Scientist: The target is a bacterial IrrE N-terminal-like domain-containing protein: MNSQAIVKAFGGRLVGNAYMKAMVSKAVSKLPGDISNHLIHSTWFLSSDEDSWGYAFNGNDLKGKHLIFLSDVLFDQGETQIIFTILHEIGHIILGHKNSIGYIQTKEEIKLQESEADQFAKKYLLA

The starting nanobody, numbered sequentially along its chain, is: DVQLVESGGGSVQAGGSLRLSCAASGKFFSFIRFGWFRQAPGKEREGVAAGTSLTDVTYYADSVKGRFTVSLDNAENTVYLQMNSLKPEDTALYYCAAKRLFEEYHFGSEDGYYWGQGTQVTVSS

Computed backbone of the complex, before any changes:
């Protein structure tokens, strides 16, 4: 699926400027079709100008959907870093990690989850 | 539907090794979380090891770290648990388990898994 089709398929769940939408669409295009299709219909992406955009939602408020916040500072980076970071956050959703604000995890659990998400991102970055 | 069949259990003396296998039928391994759990008599079932079909990262219970290794063979649709340096405390019924991706995951949680029938491991002193 091309980037324009991906933006349309999100149906308004990509909230941000055109560059943000293009980068998210590039990241999603690297995923297998069944994964990308599920993600498109289950996940909101929101960008913010600053880190103050972090506490508006949880899964229950989104009717069981997932939410990924992308900081404006991210979009000052090179394209590869932007796509890697988006894929890393997608990895948390696909792998079932608790990414909700307010959950407390052990240092060991966090380390393993970050490693899983990094490996996911590395696998699909070059797709 | 997914069916899981464990094998490789048995009796071994302390310090020995066993390898458990879990054969999956169906289109089970495209995008899944797999795991091994165990239950000793009179105890709650506990998580032993877990991983995904998507990465090489594995989770282990503290009691088995460095001794047990979980792995996946996608070509054979088979999950393995290599158990080395076995102790009498490892005596339990061992279950293979699998669950769908996208579902919330915490190591050791039994929520949402498909289960095998279990295979007995007995470690004598």
């Amino acid at each position: 699926m091309n980037s324009q089709a991906i933006v349309k398929a999100f149906g308004g769940r990509l909230v941000g400027n055109a560059y943000m939408k293009a980068m998210v669409s590039k990241a999603v295009s690297k995923l297998p079709g069944d994964i990308s299709n599920h993600l498109i219909h289950s996940t909101w992406f929101l960008s913010s100008d600053e880190d103050s955009w972090g506490y508006a939602f949880n899964g229950n408020d989104l009717k069981g959907k997932h939410l990924i916040f992308l900081s404006d500072v991210l979009f000052d980076q090179g394209e590869t870093q932007i796509i890697f970071t988006i894929l890393h956050e997608i990895g948390h959703i696909i792998l079932g990690h608790k990414n909700s604000i307010g959950y407390i995890q052990t240092k060991e659990e966090i380390k393993l989850q970050e490693s899983e998400a990094d490996q996911f991102a590395k696998k699909y970055l070059l797709a | 539907d997914v069916q899981l069949v464990e094998s490789g259990g048995g009796s071994v003396q302390a310090g020995g090794s066993l390898r458990l296998s879990c054969a999956a039928s169906g289109k089970f391994f495209s995008f899944i979380r797999f795991g091994w759990f165990r239950q000793a008599p009179g105890k709650e079932r506990e998580g032993v090891a877990a991983g995904t079909s998507l990465t090489d990262v594995t989770y282990y219970a503290d009691s088995v770290k460095g001794r047990f290794t979980v792995s996946l063979d996608n070509a054979e649709n088979t999950v393995y648990l290599q158990m080395n340096s076995l102790k009498p405390e490892d005596t339990a019924l061992y279950y293979c388990a699998a669950k769908r991706l996208f579902e919330e995951y915490h190591f050791g949680s039994e929520d949402g898994y498909y289960w095998g029938q279990g295979t007995q491991v007995t470690v004598s002193s």

Colleague: All structures and binding outcomes here are predictions, with no measurements behind them.

Scientist: What's the effect of p.Leu54Ser with p.Thr58Gln in CDR2?

Colleague: Negative, and strongly so in the prediction. The binder's Leu54 rests against target Phe120, while its Thr58 only grazes Leu112. The variant has no reliable docked structure. Serine may be too small and polar for that aromatic neighbour, though either mutation could be responsible.

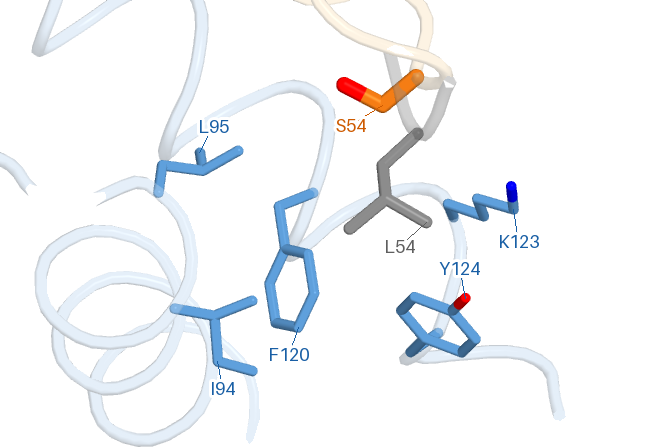
p.Leu54Ser overlaid on the earlier pose near target Leu95 and Phe120, with the old side chain gray, the new one orange and target residues blue. These views use one predicted model apiece and draw its polar contacts as dashes; the discussion ignores those that don't recur across predictions.

Scientist: If the incumbent, still our starting design, acquires p.Tyr59His and p.Leu101Val, which way does binding move?

Colleague: Far downward, most likely. Tyr59 in CDR2 lies against target Leu112 and Glu116 and hydrogen-bonds to the latter, while Leu101 in CDR3 meets target Ile94. Both replacements are shorter and may not reach, but no trustworthy pose emerges to check.

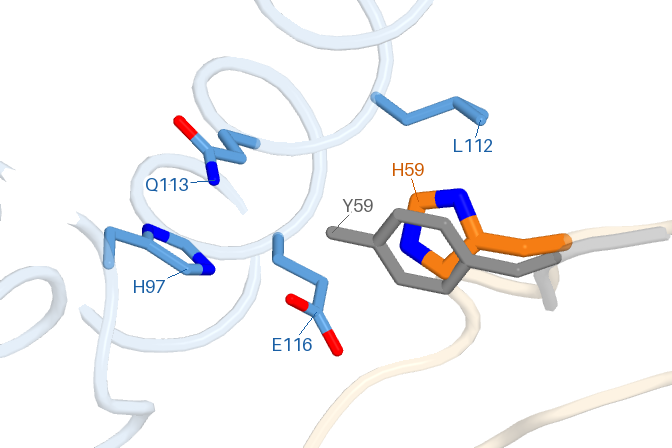
p.Tyr59His overlaid on the earlier pose, near target Leu112 and Glu116.

Scientist: Does p.Tyr105Trp with p.Tyr113Trp, both in CDR3, favour or disfavour binding?

Colleague: It favours predicted binding, so this becomes the incumbent. Trp105 keeps the backbone hydrogen bond to target Gly96, though not tyrosine's packing there, and binder position 113 has no steady contact either way. Elsewhere, the binder's Leu54 gains packing with Ile35 and a backbone hydrogen bond to Lys123, while its His106 loses a hydrogen bond to Glu109. The benefit may therefore be indirect, and neither tryptophan can take sole credit.

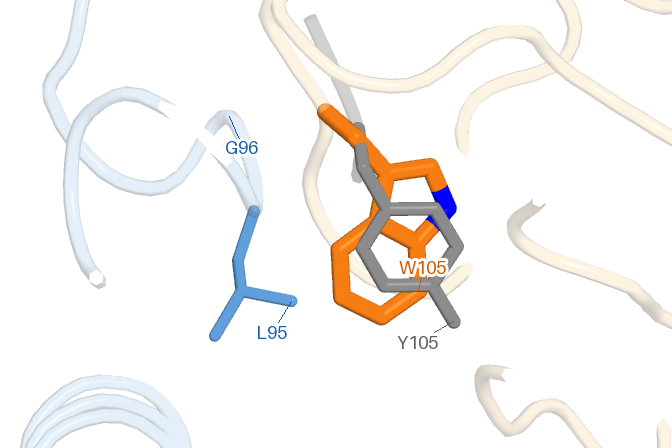
p.Tyr105Trp beside target Leu95 and Gly96.

Scientist: I'm tempted to drop p.Leu101Arg with p.Glu104Asp. Would I miss a better binder?

Colleague: No, drop it; predicted binding declines sharply, and the docking becomes uncertain. Arginine puts a charge where leucine meets the target's hydrophobic Ile94. The incumbent's Glu104, in CDR3, touches Lys98 and hydrogen-bonds to Ser100 in a target loop, and aspartate keeps the charge with less reach. Either could hurt.

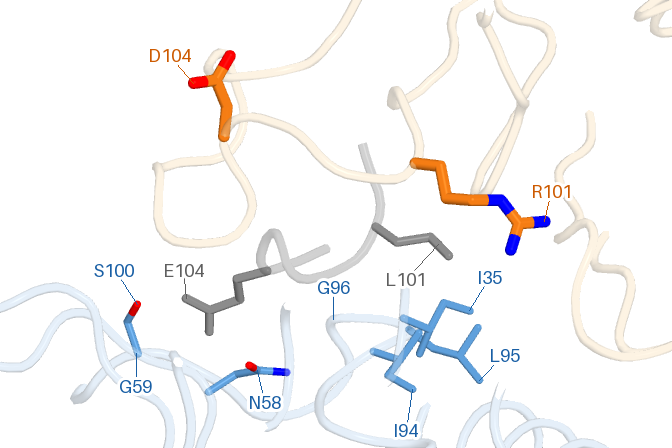
p.Leu101Arg and p.Glu104Asp overlaid on the earlier pose, near target Asn58, Ile94 and Ser100.

Scientist: Say we engineer in p.Tyr59Trp and p.Glu104Tyr. Gain, loss, or no real change?

Colleague: A large predicted loss, with no dependable pose. Tryptophan lacks the tyrosine hydroxyl that presumably bonds to target Glu116, and tyrosine at 104 replaces an acid beside target Lys98 with a bulky ring. Extra aromatic surface seems a poor trade for those polar groups.

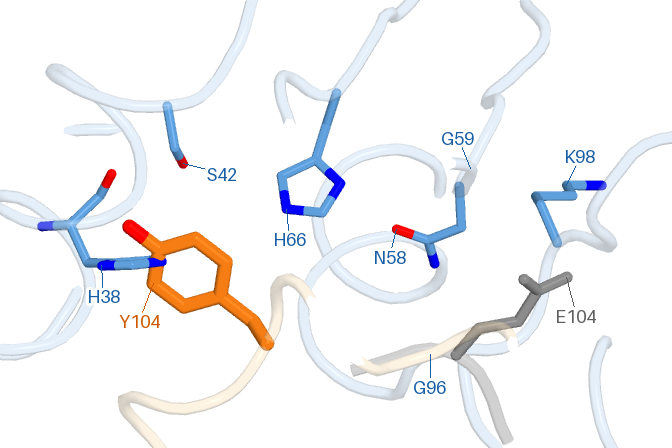
p.Glu104Tyr overlaid on the earlier pose, near target Asn58 and Lys98.

Scientist: If p.Phe31Tyr and p.His106Trp are made, does binding suffer?

Colleague: Yes, it is predicted to suffer. In CDR1, Phe31 lies against target Pro32 and Ile35; tyrosine keeps Ile35 and swaps Pro32 for Asp34, forming a hydrogen bond. In CDR3, His106 touches and hydrogen-bonds to target Tyr103, whereas tryptophan finds no steady partner. The binder shifts, making new contacts with Leu95, but its Leu54 loses Ile35, Phe120 and Lys123, which may outweigh them.

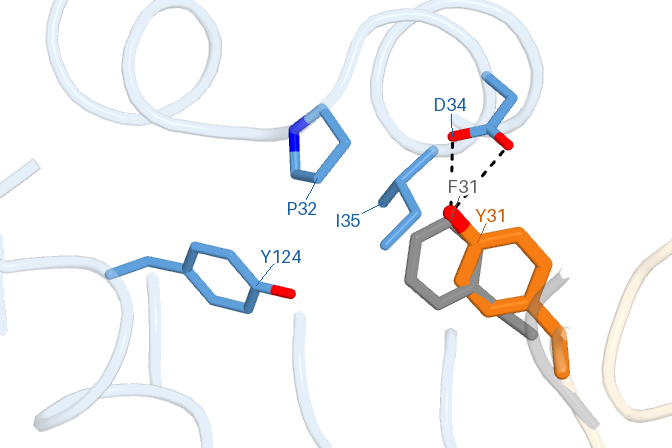
p.Phe31Tyr beside target Pro32, Asp34 and Ile35.

Scientist: What does p.Thr52Ala with p.Leu54Arg in CDR2 do to binding?

Colleague: Negative, heavily so in the model, which cannot settle on a placement. Alanine trims the threonine that touches target Leu95. Arginine brings positive charge to leucine's hydrophobic spot by target Ile35 and Phe120, close to the like-charged Lys123. Both are plausible costs.

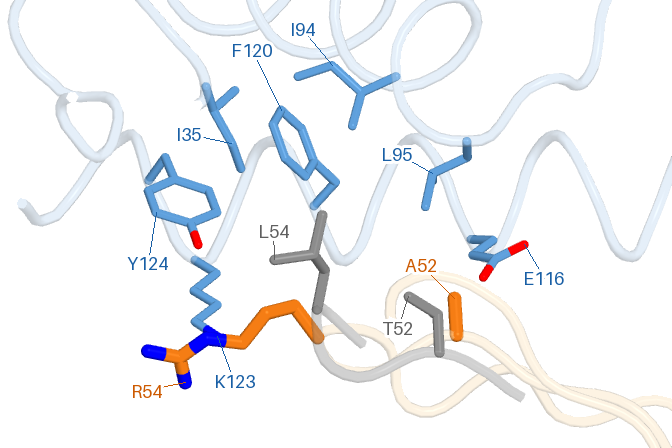
p.Thr52Ala and p.Leu54Arg overlaid on the earlier pose, near target Leu95, Phe120 and Lys123.

Scientist: Suppose the incumbent acquires p.Arg33Tyr and p.Leu54Thr. Where does binding go?

Colleague: Steeply downward, most likely. Arg33 in CDR1 forms a salt bridge with target Glu116 and a hydrogen bond to the backbone of Leu95. Tyrosine cannot supply that charge, and threonine at 54 offers less hydrophobic reach than leucine. The variant's own contacts are too uncertain to read.

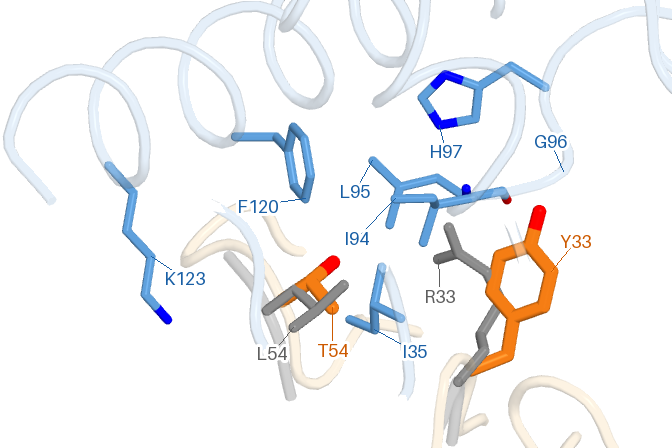
p.Arg33Tyr and p.Leu54Thr overlaid on the earlier pose, near target Leu95 and Phe120.

Scientist: Comment on whether p.Thr55Phe with p.Glu103Tyr favours binding.

Colleague: It strongly disfavours modelled binding, leaving no credible pose. Thr55 in CDR2 sits against Glu116, Gln119 and Phe120 on a target helix, hydrogen-bonding to Glu116. Phenylalanine has no hydroxyl and may crowd that spot. Glu103 in CDR3 only brushes target Gly96, so its part is harder to judge.

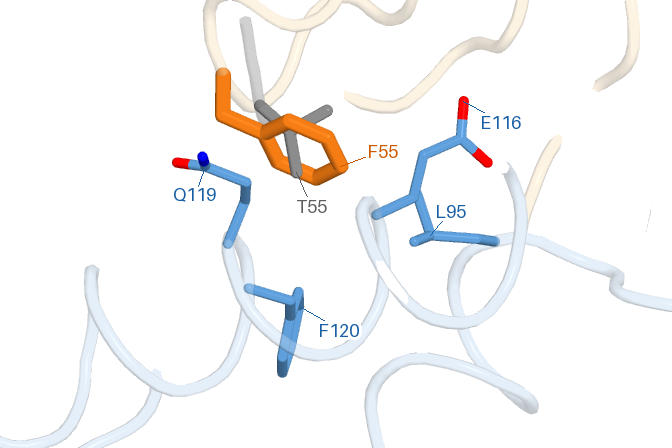
p.Thr55Phe beside target Glu116, Gln119 and Phe120.

Scientist: Would leaving out p.Ser30Lys with p.Glu104Met mean missing a better binder?

Colleague: No, predicted binding falls a long way, and the docking is unresolved. Ser30 in CDR1 has no lasting target contact. Methionine at 104 is roughly glutamate's length but lacks its carboxylate for target Lys98 and Ser100. With aspartate and tyrosine also in losing pairs, both length and charge may matter there.

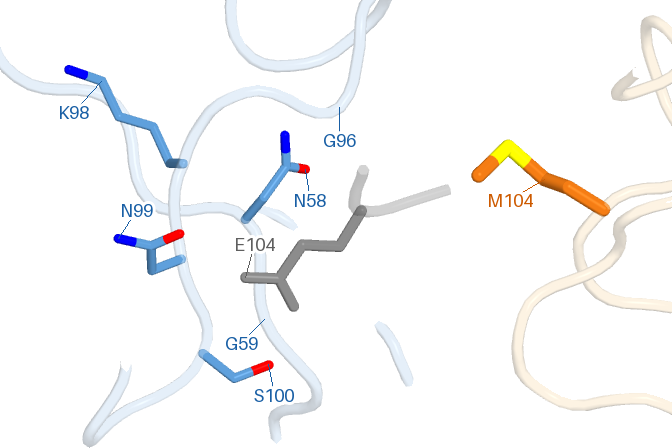
p.Glu104Met overlaid on the earlier pose, near target Lys98 and Ser100.

Scientist: Say we build in p.Leu54Ile and p.His106Trp. Gain, loss, or neither?

Colleague: A large loss is expected, with no convincing placement. Isoleucine is as hydrophobic as leucine but branches nearer the backbone, which may fit poorly against target Ile35 and Phe120. However, the mutation at 106 disengaged target Tyr103 earlier and could be hurting here too.

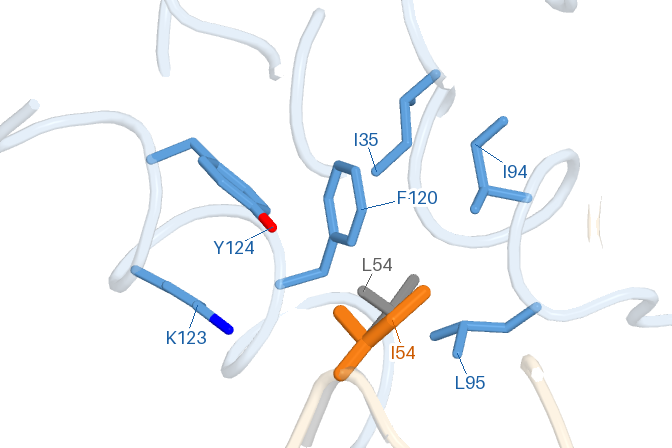
p.Leu54Ile beside target Ile35, Phe120 and Lys123.

Scientist: Would binding suffer with p.Arg33His and p.Asp56His?

Colleague: Yes, badly, by prediction. His33 still hydrogen-bonds to target Leu95 and now leans on it, but the Glu116 salt bridge is gone. In CDR2, His56 retains aspartate's backbone hydrogen bond to target Gln119 without its packing. The binder shifts, its Leu54 leaving Ile35 and its Thr55 leaving Phe120. I suspect the short, mostly neutral histidine cannot anchor it as arginine does.

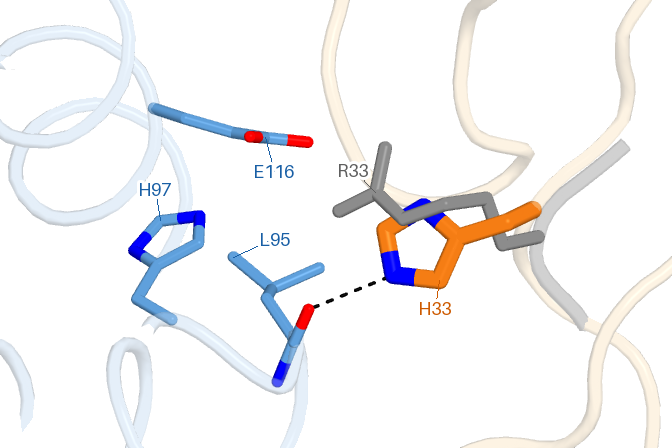
p.Arg33His beside target Leu95, His97 and Glu116.

Scientist: A verdict on the effect of p.Ser53Asp with p.Phe107Tyr?

Colleague: Negative, by a wide predicted margin, with no reliable pose. Ser53 in CDR2 only skims target Lys123, and Phe107 in CDR3 only skims Glu109. Such light contacts don't explain the result.

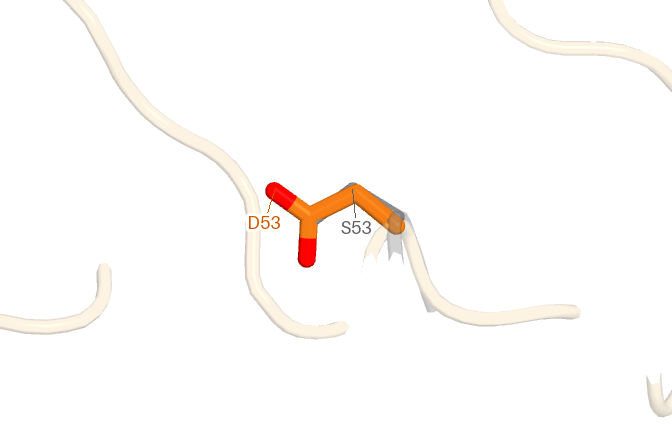
p.Ser53Asp, with no target residue close enough to be drawn.

Scientist: Which direction does binding move if the incumbent takes p.Phe31His and p.Glu103Gly?

Colleague: Well downward, most likely. His31 hydrogen-bonds to target Asp34 and keeps Ile35, but loses Pro32. Gly103 gives up glutamate's faint touch on target Gly96 and may loosen CDR3. The pose moves, separating the binder's Leu54 from Ile35 and Lys123, and its Thr55 from Phe120. Again, a new hydrogen bond doesn't seem to pay for lost packing.

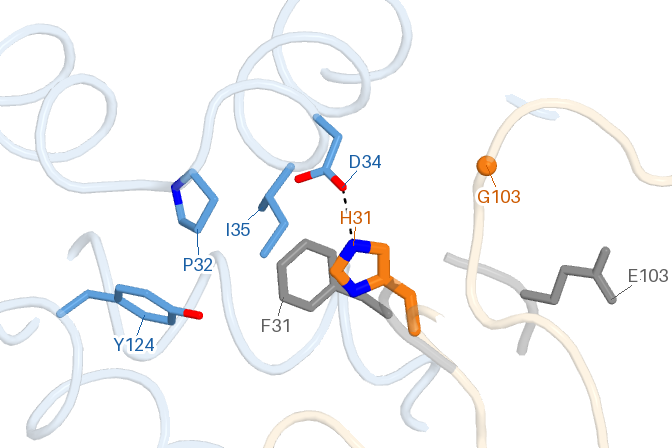
The p.Phe31His and p.Glu103Gly variant, near target Pro32, Asp34 and Ile35.

Scientist: Is binding favoured or disfavoured by p.Tyr59Val with p.Phe102Leu?

Colleague: Strongly disfavoured in the prediction, and the placement is uncertain. Phe102 in CDR3 nestles among target Ile35, His38, Leu39, Ile93 and Ile94, with a backbone hydrogen bond to Ile94. Leucine probably fills that hollow less well, while valine at 59 has neither tyrosine's reach nor its hydroxyl for target Glu116.

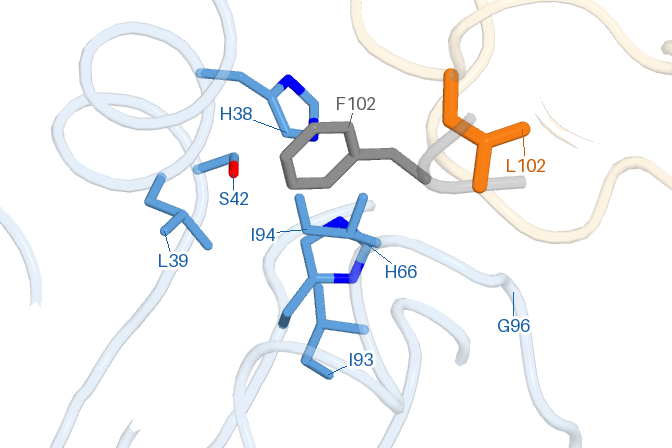
p.Phe102Leu beside target His38, Leu39, Ile93 and Ile94.

Scientist: I'm inclined to skip p.Thr52Ile with p.Glu104Asp. Am I passing up a better binder?

Colleague: No, modelled binding drops steeply, without a trustworthy pose. Isoleucine might suit target Leu95 chemically, but it is bulkier than threonine. Aspartate at 104 may fall short of target Ser100. It has now accompanied two different mutations in a large loss, which is suggestive without isolating it.

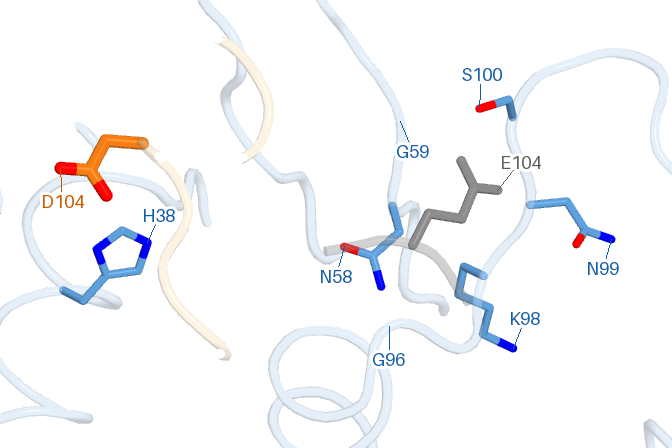
p.Glu104Asp overlaid on the earlier pose, near target Lys98 and Ser100.

Scientist: Say we introduce p.Phe31Tyr with p.Leu54Met. Gain, loss, or no real change?

Colleague: A predicted gain, and both mutations join the incumbent. Tyr31 keeps target Pro32 and Ile35 and adds packing with Asp34. Met54 keeps Ile35, Phe120 and the backbone hydrogen bond to Lys123, and also reaches Tyr124, perhaps because it is long, flexible and unbranched. Tyr31 lost ground when paired with Trp106, so its partner appears to matter, but this step doesn't separate its contribution from methionine's.

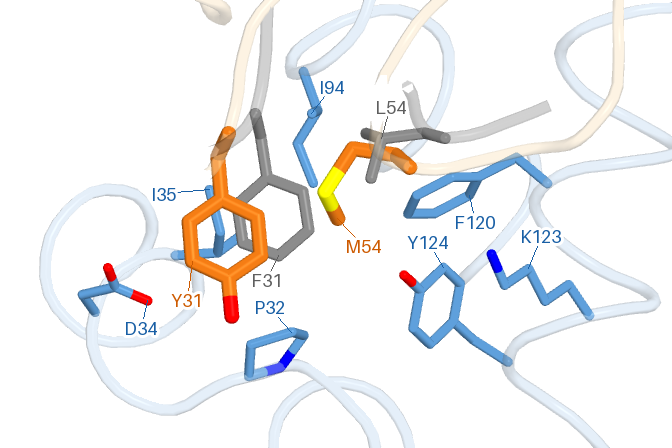
p.Phe31Tyr and p.Leu54Met beside target Pro32, Asp34, Ile35, Phe120 and Tyr124.

Scientist: If p.Tyr31Gln and p.His106Trp go into that design, does binding suffer?

Colleague: Yes, severely, according to the prediction. Glutamine loses target Pro32 and only grazes Asp34 and Ile35, probably for want of a flat ring. Trp106 gives up histidine's now faint contacts with target Tyr103, Glu109 and Gln113, and the binder shifts.

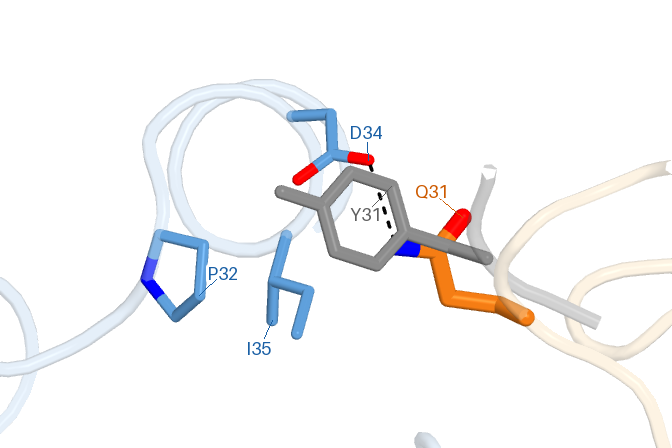
p.Tyr31Gln beside target Pro32, Asp34 and Ile35.

Scientist: Which design comes out best overall?

Colleague: The one carrying p.Phe31Tyr, p.Leu54Met, p.Tyr105Trp and p.Tyr113Trp. It is predicted to bind better than the start, with a confidently modelled interface: DVQLVESGGGSVQAGGSLRLSCAASGKFFSYIRFGWFRQAPGKEREGVAAGTSMTDVTYYADSVKGRFTVSLDNAENTVYLQMNSLKPEDTALYYCAAKRLFEEWHFGSEDGWYWGQGTQVTVSS

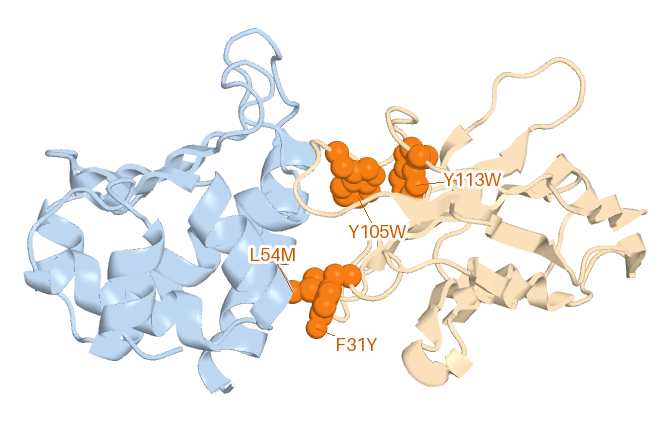
The whole final complex, with the target pale blue, the binder pale orange and side chains that differ from the start as orange spheres.

Scientist: So what does this target want from a binder?

Colleague: The predictions favour well-fitted hydrophobic packing held by a few polar anchors. On the binder, that means Phe102 in the hollow by target Ile35 and Ile94, with Leu101 alongside; tyrosine or phenylalanine at 31 against Pro32 and Ile35; and methionine or leucine at 54 against Phe120. Small threonines at 52 and 55 meet target Leu95 and Phe120, and Val57 meets Glu116 and Gln119.

For anchors, they favour binder Arg33 and Tyr59 on target Glu116, and backbone hydrogen bonds from binder positions 54, 102 and 105 to Lys123, Ile94 and Gly96. Glutamate remains preferred at 104, although it ends up against target Asn58, so its role is less certain.

Since every step pairs two mutations, the warnings are inferences. The predictions argue against polar, charged or beta-branched side chains at 54, histidine or glutamine at 31, bulk at 55, tryptophan at 106, and replacing Arg33, Tyr59 or Phe102.